The target was a YlxP-like protein from Thermoactinomycetaceae: MHIGLLDCRCLLPGATSLKDKRRAVKSGLSRIRHRLNLSVAEVGAQDNRRWAELAVAGVGSDRRIVEKELQEAMRLLESVHDLEIVDAEISFL

The starting antibody Fv, numbered sequentially along each chain: VH: QVQLVQSGAEVKKPGASVKVSCKGSGYTFTQDDMHWVRQAPGQRLEWIGEIDPESGETKYNQKFKGRVTLTVDISASTAYMELSSLRSEDTAVYYCARLIPSDAGIQMIWGQGTLVTVSS VL: DVVMTQSPLSLPVTPGEPASISCRSSQSGHRVPSKRGLNWYLQKPGQSPQLLIYGASNRASGVPDRFSGSGSGTDFTLKISRVEAEDVGVYYCMQGSKHPYTFGQGTKVEIK

A model of the two together, with the target as the first chain:
Amino acid sequence: MHIGLLDCRCLLPGATSLKDKRRAVKSGLSRIRHRLNLSVAEVGAQDNRRWAELAVAGVGSDRRIVEKELQEAMRLLESVHDLEIVDAEISFL
Amino acid sequence: QVQLVQSGAEVKKPGASVKVSCKGSGYTFTQDDMHWVRQAPGQRLEWIGEIDPESGETKYNQKFKGRVTLTVDISASTAYMELSSLRSEDTAVYYCARLIPSDAGIQMIWGQGTLVTVSS
Amino acid sequence: DVVMTQSPLSLPVTPGEPASISCRSSQSGHRVPSKRGLNWYLQKPGQSPQLLIYGASNRASGVPDRFSGSGSGTDFTLKISRVEAEDVGVYYCMQGSKHPYTFGQGTKVEIK
């Protein structure tokens, strides 16, 4: 059994309000939920309109498959227009 | 014109506290995070921490754990850095810096610096 | 903490000649390299640091086009195509991707 974690620190340079930031973050999380069998949440900087700290977790029997799914989650986050990853780390528990 | 204007030089004794101010003008003060960085003589630049002026949320470099407090006064468009339990190695120039996000990265624009000297 | 390592630490130059400064970041684990947090600063004598390059390669407003930045992953370079007397000072790279933000040692550029 493998449990993988993706931690992201993301910038929202075009957000002019906390609502704008939360809309972009929600879009990214929704894309992951709809396409991948992963758990996902905003875990930090929730009241900052310029930054979001996001976490994505997966479980599976094959470490390579879990890692590949977390890398795809990262690509989905990068597809959000106003959301830019500045730091990302994949780790296994 | 965007400016960050810091308070004047300070001389302190070991064990005292210092509070440096940074007044922002020429932009919406709550728009951008304010960072603090110091430079001791002959040393690297050191990041102290940051504050979101809108929410008051802070992050600190653990090196300064428990000794630094960042605050803002939105009505005065002024950020403050307070450093307590001063030691001689805290002698440095202290800078505030405005973080400006863009789609290509982040930019930091610096104040003029405030010399803090800690001597007995 | 991410360690930023600059080379060289001292760079005497002849005016009109090119100069090059390298900056390497430490890595740990399965980290995606982030050039978006990579900035270059010049600190002229007696002044505060001024931004030259952000996001590894983007010139800040008012910075002459003789300055250019490049790199990705852990390795980044600042180039000055033709050094002028006003370019003397200490050059720093900075990573702003991961807390705490960290700076290189500095590269002192001076006219020989």

All structures and effects on binding were computed, and none came from experiment.

Introduced into the starting Fv, the first reference, heavy proline 101 to tyrosine was a large setback for predicted binding. In CDR-H3, the proline had rested against target Leu11 and Arg50. The mutant could not be placed reliably on the target, perhaps because an aromatic ring was too bulky there.

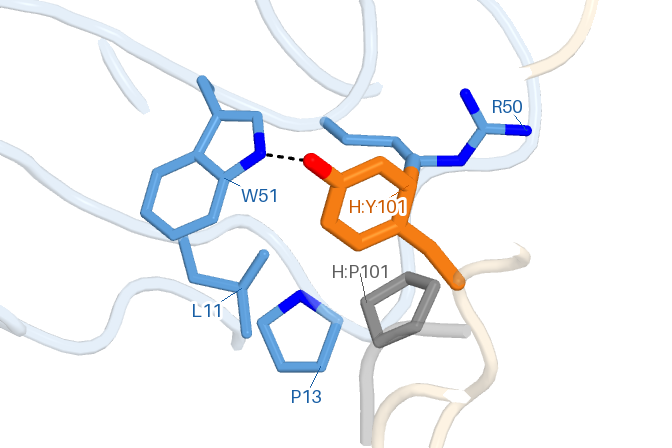
Heavy proline 101 (gray) to tyrosine (orange), with target Leu11, Pro13, Arg50 and Trp51 (blue). These views use one predicted model apiece and draw its polar contacts as dashes; only those that persist from model to model count as bonds in the text.

Predicted affinity after heavy lysine 59 to tyrosine and light serine 34 to asparagine was sharply reduced. The lysine had formed a salt bridge with target Glu53, which tyrosine could not replace, and the serine had lain against target Val86. No dependable complex emerged, and neither mutation could be blamed alone.

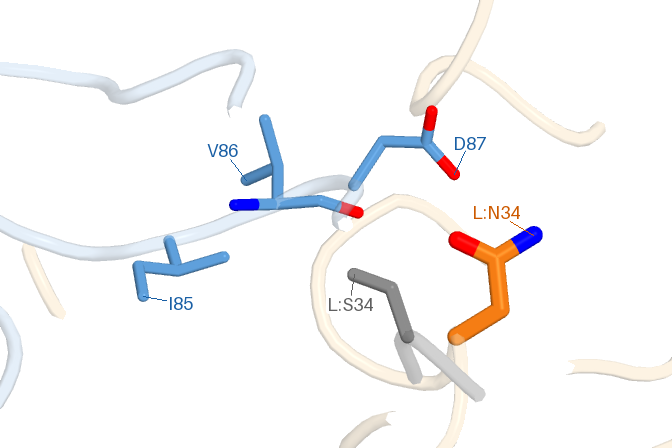
Light serine 34 to asparagine, overlaid on the reference pose, with target Ile85, Val86 and Asp87.

Binding was modelled for heavy serine 102 to threonine, which neither helped nor hurt. Serine had only grazed target Leu11, Pro13 and Glu84, and threonine grazed Leu11 and Pro13, so the extra methyl group apparently found little to grip. The starting Fv remained the reference.

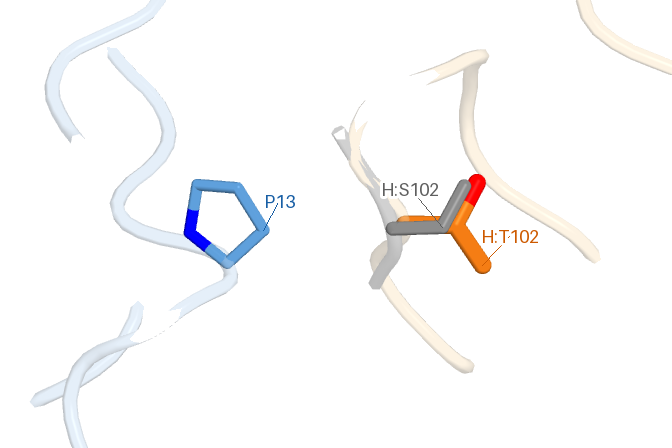
Heavy serine 102 to threonine, beside target Pro13.

Heavy lysine 59 to asparagine with heavy proline 101 to tryptophan was predicted to make the Fv bind far worse. Its position on the target was uncertain. Losing the charge that had paired with target Glu53 could have been responsible, as could crowding near target Leu11 and Arg50.

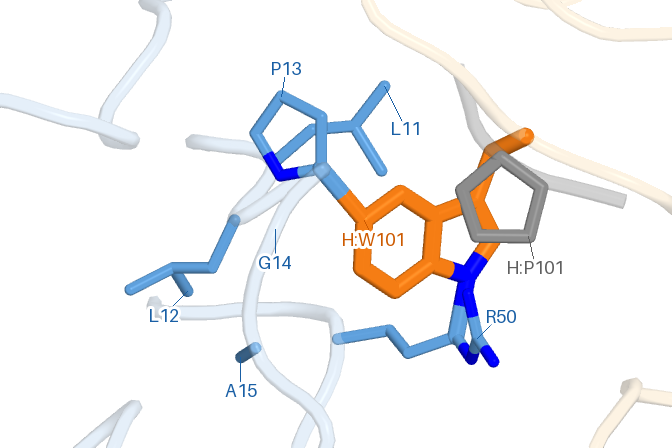
Heavy proline 101 to tryptophan, with target Leu11 through Ala15 and Arg50.

On its own, heavy aspartate 103 to serine was an improvement for predicted binding. Both residues made only glancing contact with target Pro13 and Glu84, so the gain probably came from removing a negative charge near that glutamate. This design became the reference.

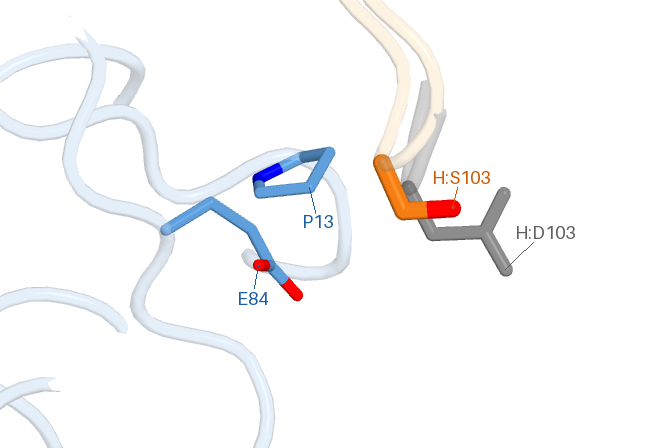
Heavy aspartate 103 to serine, near target Pro13 and Glu84.

After heavy glutamate 50 to proline and light proline 33 to leucine, computed affinity fell steeply. The glutamate had just brushed target Arg9, and the proline target Asp87. These faint contacts explained little, and the mutant had no trustworthy placement. Adding or removing a proline may have disturbed the backbone.

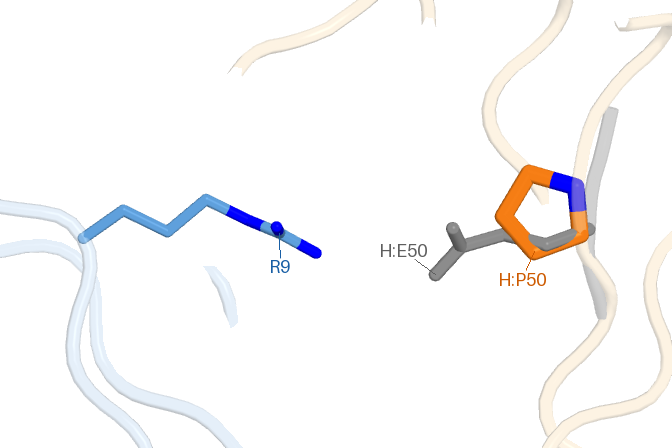
Heavy glutamate 50 to proline, overlaid on the reference pose, with target Arg9.

Binding was computed for heavy serine 103 to arginine, which left it about level. Unlike serine, arginine packed against target Glu84 and formed salt bridges with target Asp82 and Glu84. Such pairs often barely repay the cost of shedding water and ordering a long side chain. Avoiding an acid seemed to be what mattered here, and serine was kept.

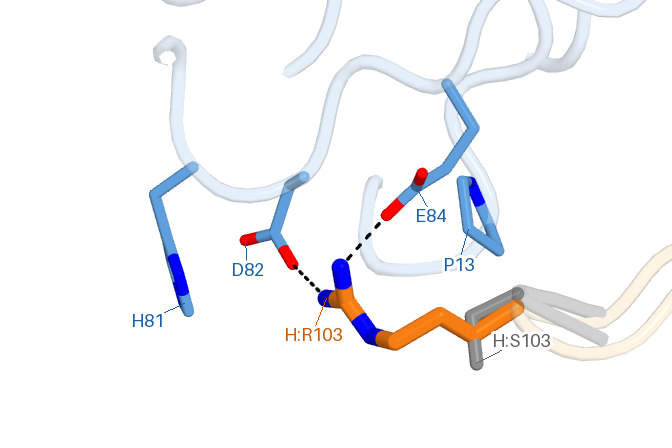
Heavy serine 103 to arginine, with target Pro13, His81, Asp82 and Glu84.

Light valine 32 to serine made the Fv bind far worse in the prediction. This CDR-L1 valine had shared a backbone hydrogen bond with target Ala88, whereas the mutant yielded no reliable complex. Serine could in principle make the same bond, so the contacts did not explain the loss. A small polar residue may have supported the loop less well.

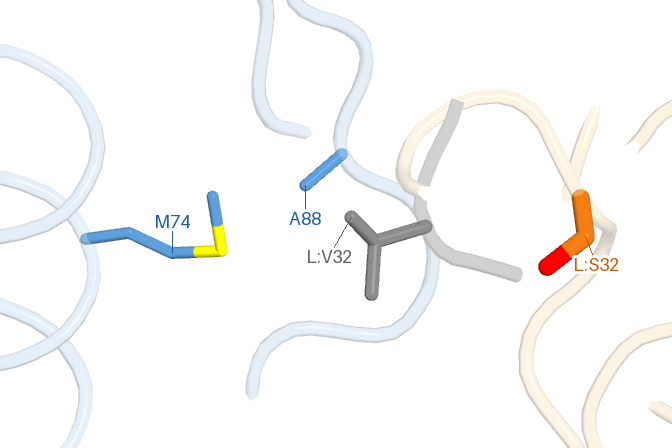
Light valine 32 to serine, overlaid on the reference pose, with target Met74 and Ala88.

Introduced into CDR-L3, light tyrosine 101 to glutamate was a setback for modelled binding. Tyrosine had both hydrogen-bonded to target Arg9 and packed against it, while glutamate hardly reached it. Light Arg31 also lost contact with target Glu89. A complementary charge was apparently no substitute for the ring's reach and surface.

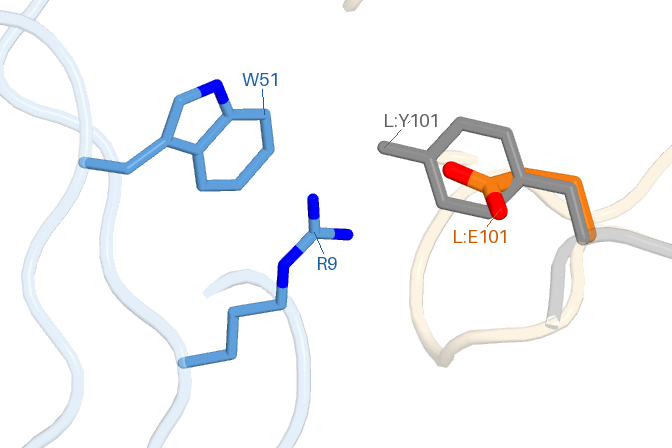
Light tyrosine 101 to glutamate, with target Arg9 and Trp51.

Predicted affinity after heavy proline 101 to valine and light arginine 36 to leucine was improved. Valine kept the contact with target Leu11 and exchanged target Arg50 for Pro13 and Trp51. Leucine gave up the arginine's salt bridge to target Glu84 and hydrogen bond to the target Ile85 backbone, and packed against target Leu11, Glu84 and Val86.

Nearby, heavy Ser103 settled against target Pro13, light His30 traded its backbone bond with target Ile90 for contact with Met74, and the salt bridge of light Arg31 moved from target Asp87 to Glu78. Better nonpolar packing around target Leu11 was a plausible cause, though the credit could not be divided. Both mutations entered the reference.

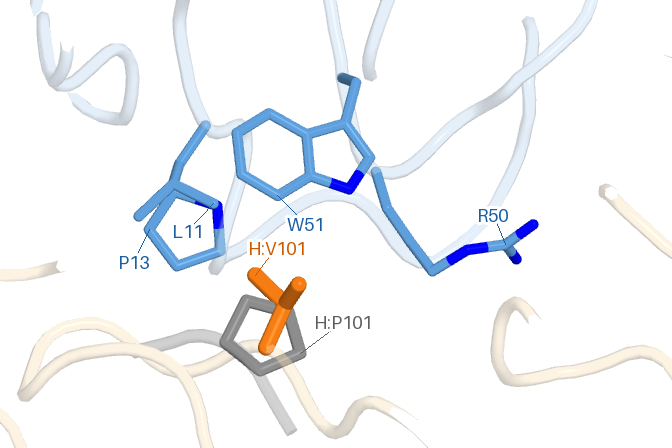
Heavy proline 101 to valine, with target Leu11, Pro13, Arg50 and Trp51.

Binding was modelled for light serine 97 to alanine, which made no clear difference. The backbone hydrogen bond to target Arg9 survived, while the hydrogen bond and packing with target Val86 disappeared, along with some CDR-L1 packing. The hydroxyl therefore looked dispensable, but the reference was unchanged.

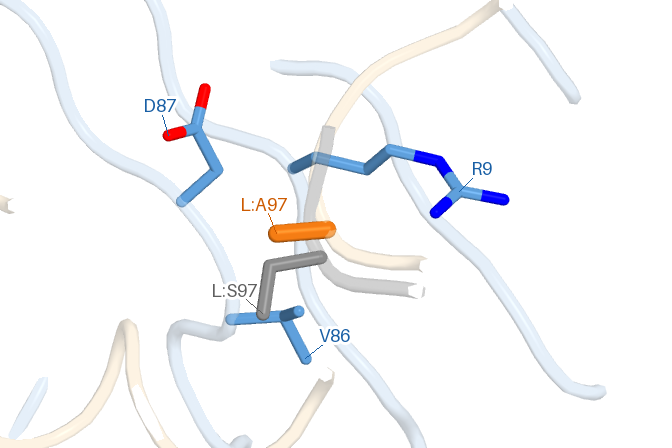
Light serine 97 to alanine, with target Arg9, Val86 and Asp87.

With light lysine 98 to arginine, the Fv was predicted to bind no differently. Either side chain packed against target Asp87 and formed salt bridges with target Asp87 and Glu89, suggesting that both cations served equally. CDR-L1 contacts shifted without net benefit, and lysine stayed.

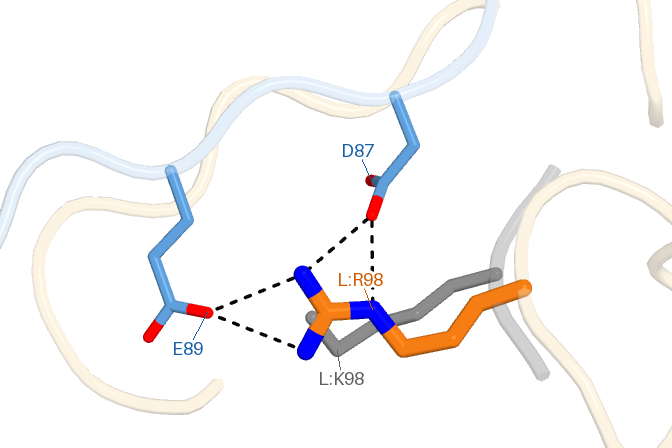
Light lysine 98 to arginine, with target Asp87 and Glu89.

Introduced together, heavy valine 101 to proline and light histidine 99 to arginine were a large setback for predicted binding. Proline returned to target Leu11 and Arg50, leaving Pro13 and Trp51. Histidine had packed against target Arg9 and hydrogen-bonded to it, whereas arginine reached target Glu53 but put a like charge beside Arg9. Target Arg50 also lost its salt bridges to heavy Asp33 and Asp52, pairing with heavy Asp32 instead. Repulsion and poorer packing may both have contributed.

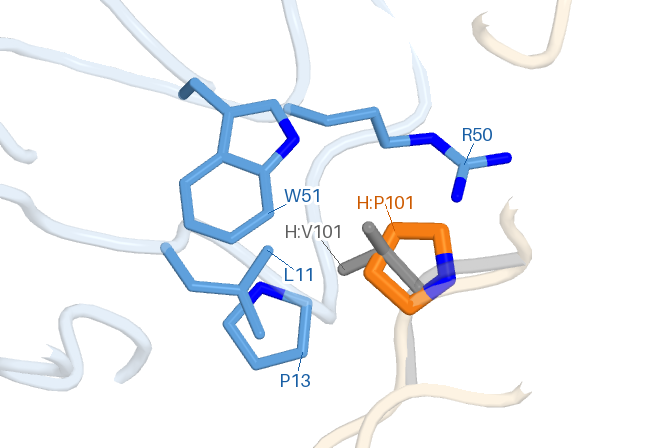
Heavy valine 101 to proline, with target Leu11, Pro13, Arg50 and Trp51.

Computed affinity after heavy threonine 30 to tyrosine and heavy valine 101 to tryptophan was greatly reduced. Threonine had skimmed target Arg50, and tyrosine found no lasting partner. Tryptophan retained target Leu11 and Pro13 but touched Arg50 in place of Trp51, and CDR-L1 contacts shifted. This fitted a size limit at heavy position 101, although the design did not isolate it.

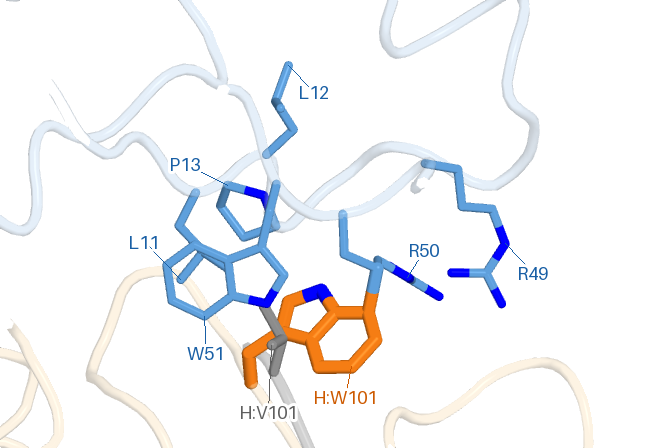
Heavy valine 101 to tryptophan, with target Leu11 through Pro13 and Arg49 through Trp51.

Binding was computed for light arginine 31 to serine, which neither helped nor hurt. Arginine had paired with target Glu78 and lain against Ile85 and Asp87, while serine scarcely met target Ala88 and Glu89. New contacts may have compensated: heavy Leu99 with target Trp51, light Gln27 with target Asp87, and the light Val32 backbone with target Ala88. The reference kept arginine.

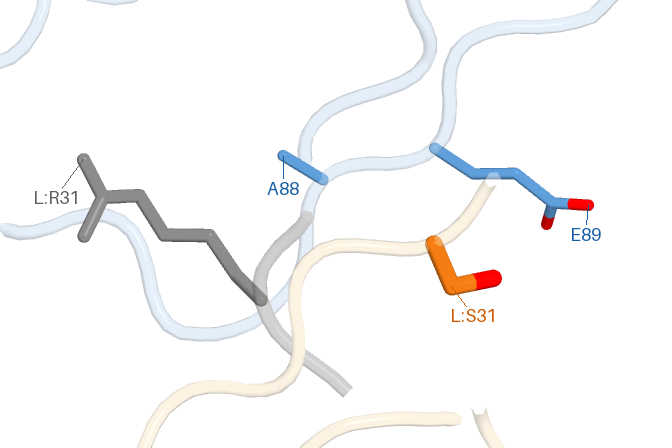
Light arginine 31 to serine, with the reference overlaid on the new pose, near target Ala88 and Glu89.

Light valine 32 to lysine was predicted to make the Fv bind better. In the reference, valine had leaned on target Asp87. Lysine formed a salt bridge with Glu78 on a target helix and a backbone hydrogen bond with target Ala88. Light His30 left target Met74 and regained its backbone bond to Ile90, while light Arg31 returned from target Glu78 and Ile85 to Asp87 and Glu89. The long cation probably secured the helix contact while letting the loop lie along the target strand. The mutation was kept.

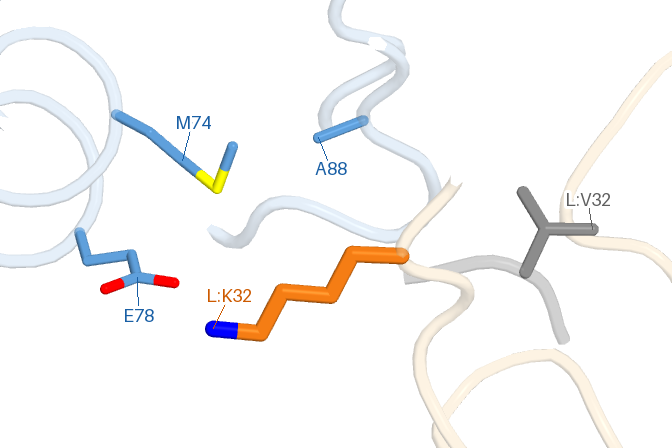
Light valine 32 to lysine, with the reference overlaid on the new pose, near target Met74, Glu78 and Ala88.

The best design combined heavy proline 101 to valine, heavy aspartate 103 to serine, light valine 32 to lysine and light arginine 36 to leucine. Its interface was modelled with confidence, and it was predicted to bind far better than the start: VH: QVQLVQSGAEVKKPGASVKVSCKGSGYTFTQDDMHWVRQAPGQRLEWIGEIDPESGETKYNQKFKGRVTLTVDISASTAYMELSSLRSEDTAVYYCARLIVSSAGIQMIWGQGTLVTVSS VL: DVVMTQSPLSLPVTPGEPASISCRSSQSGHRKPSKLGLNWYLQKPGQSPQLLIYGASNRASGVPDRFSGSGSGTDFTLKISRVEAEDVGVYYCMQGSKHPYTFGQGTKVEIK

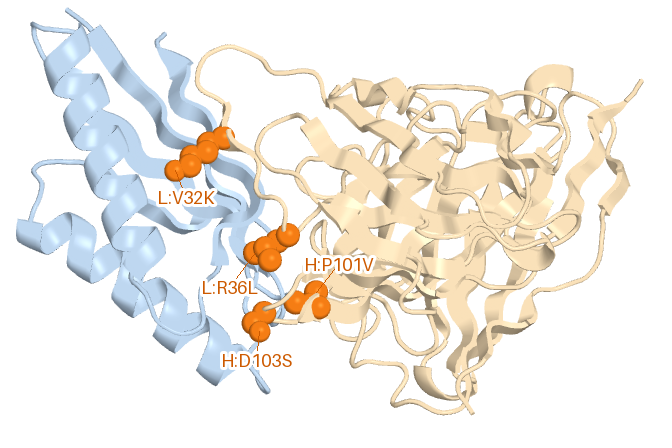
The final complex, with the target pale blue, the Fv pale orange and side chains that differ from the start as orange spheres.

Overall, the predictions favored nonpolar packing flanked by matched charges. The target patch of Leu11, Pro13, Trp51 and Val86 suited aliphatic side chains: heavy Val101 and light Leu36, which helped as a pair, alongside heavy Leu99 and Ile106. Target Arg50 was held by heavy Asp33, Asp52 and the Gln31 backbone, and target Arg9 by the polar rings of light His99 and Tyr101 and the light Gly96 and Ser97 backbones. Target Glu53, Glu78, Asp87 and Glu89 met cations at heavy 59 and light 32, 31 and 98 respectively, though light Arg31 was replaceable. The CDR-L1 backbone paired with target Val86, Ala88 and Ile90.

The predictions disfavored a large aromatic at heavy 101, an acid at heavy 103 or light 101, and serine at light 32. On the weaker evidence of paired mutations, they also argued against removing the charge at heavy 59 or placing a cation beside target Arg9.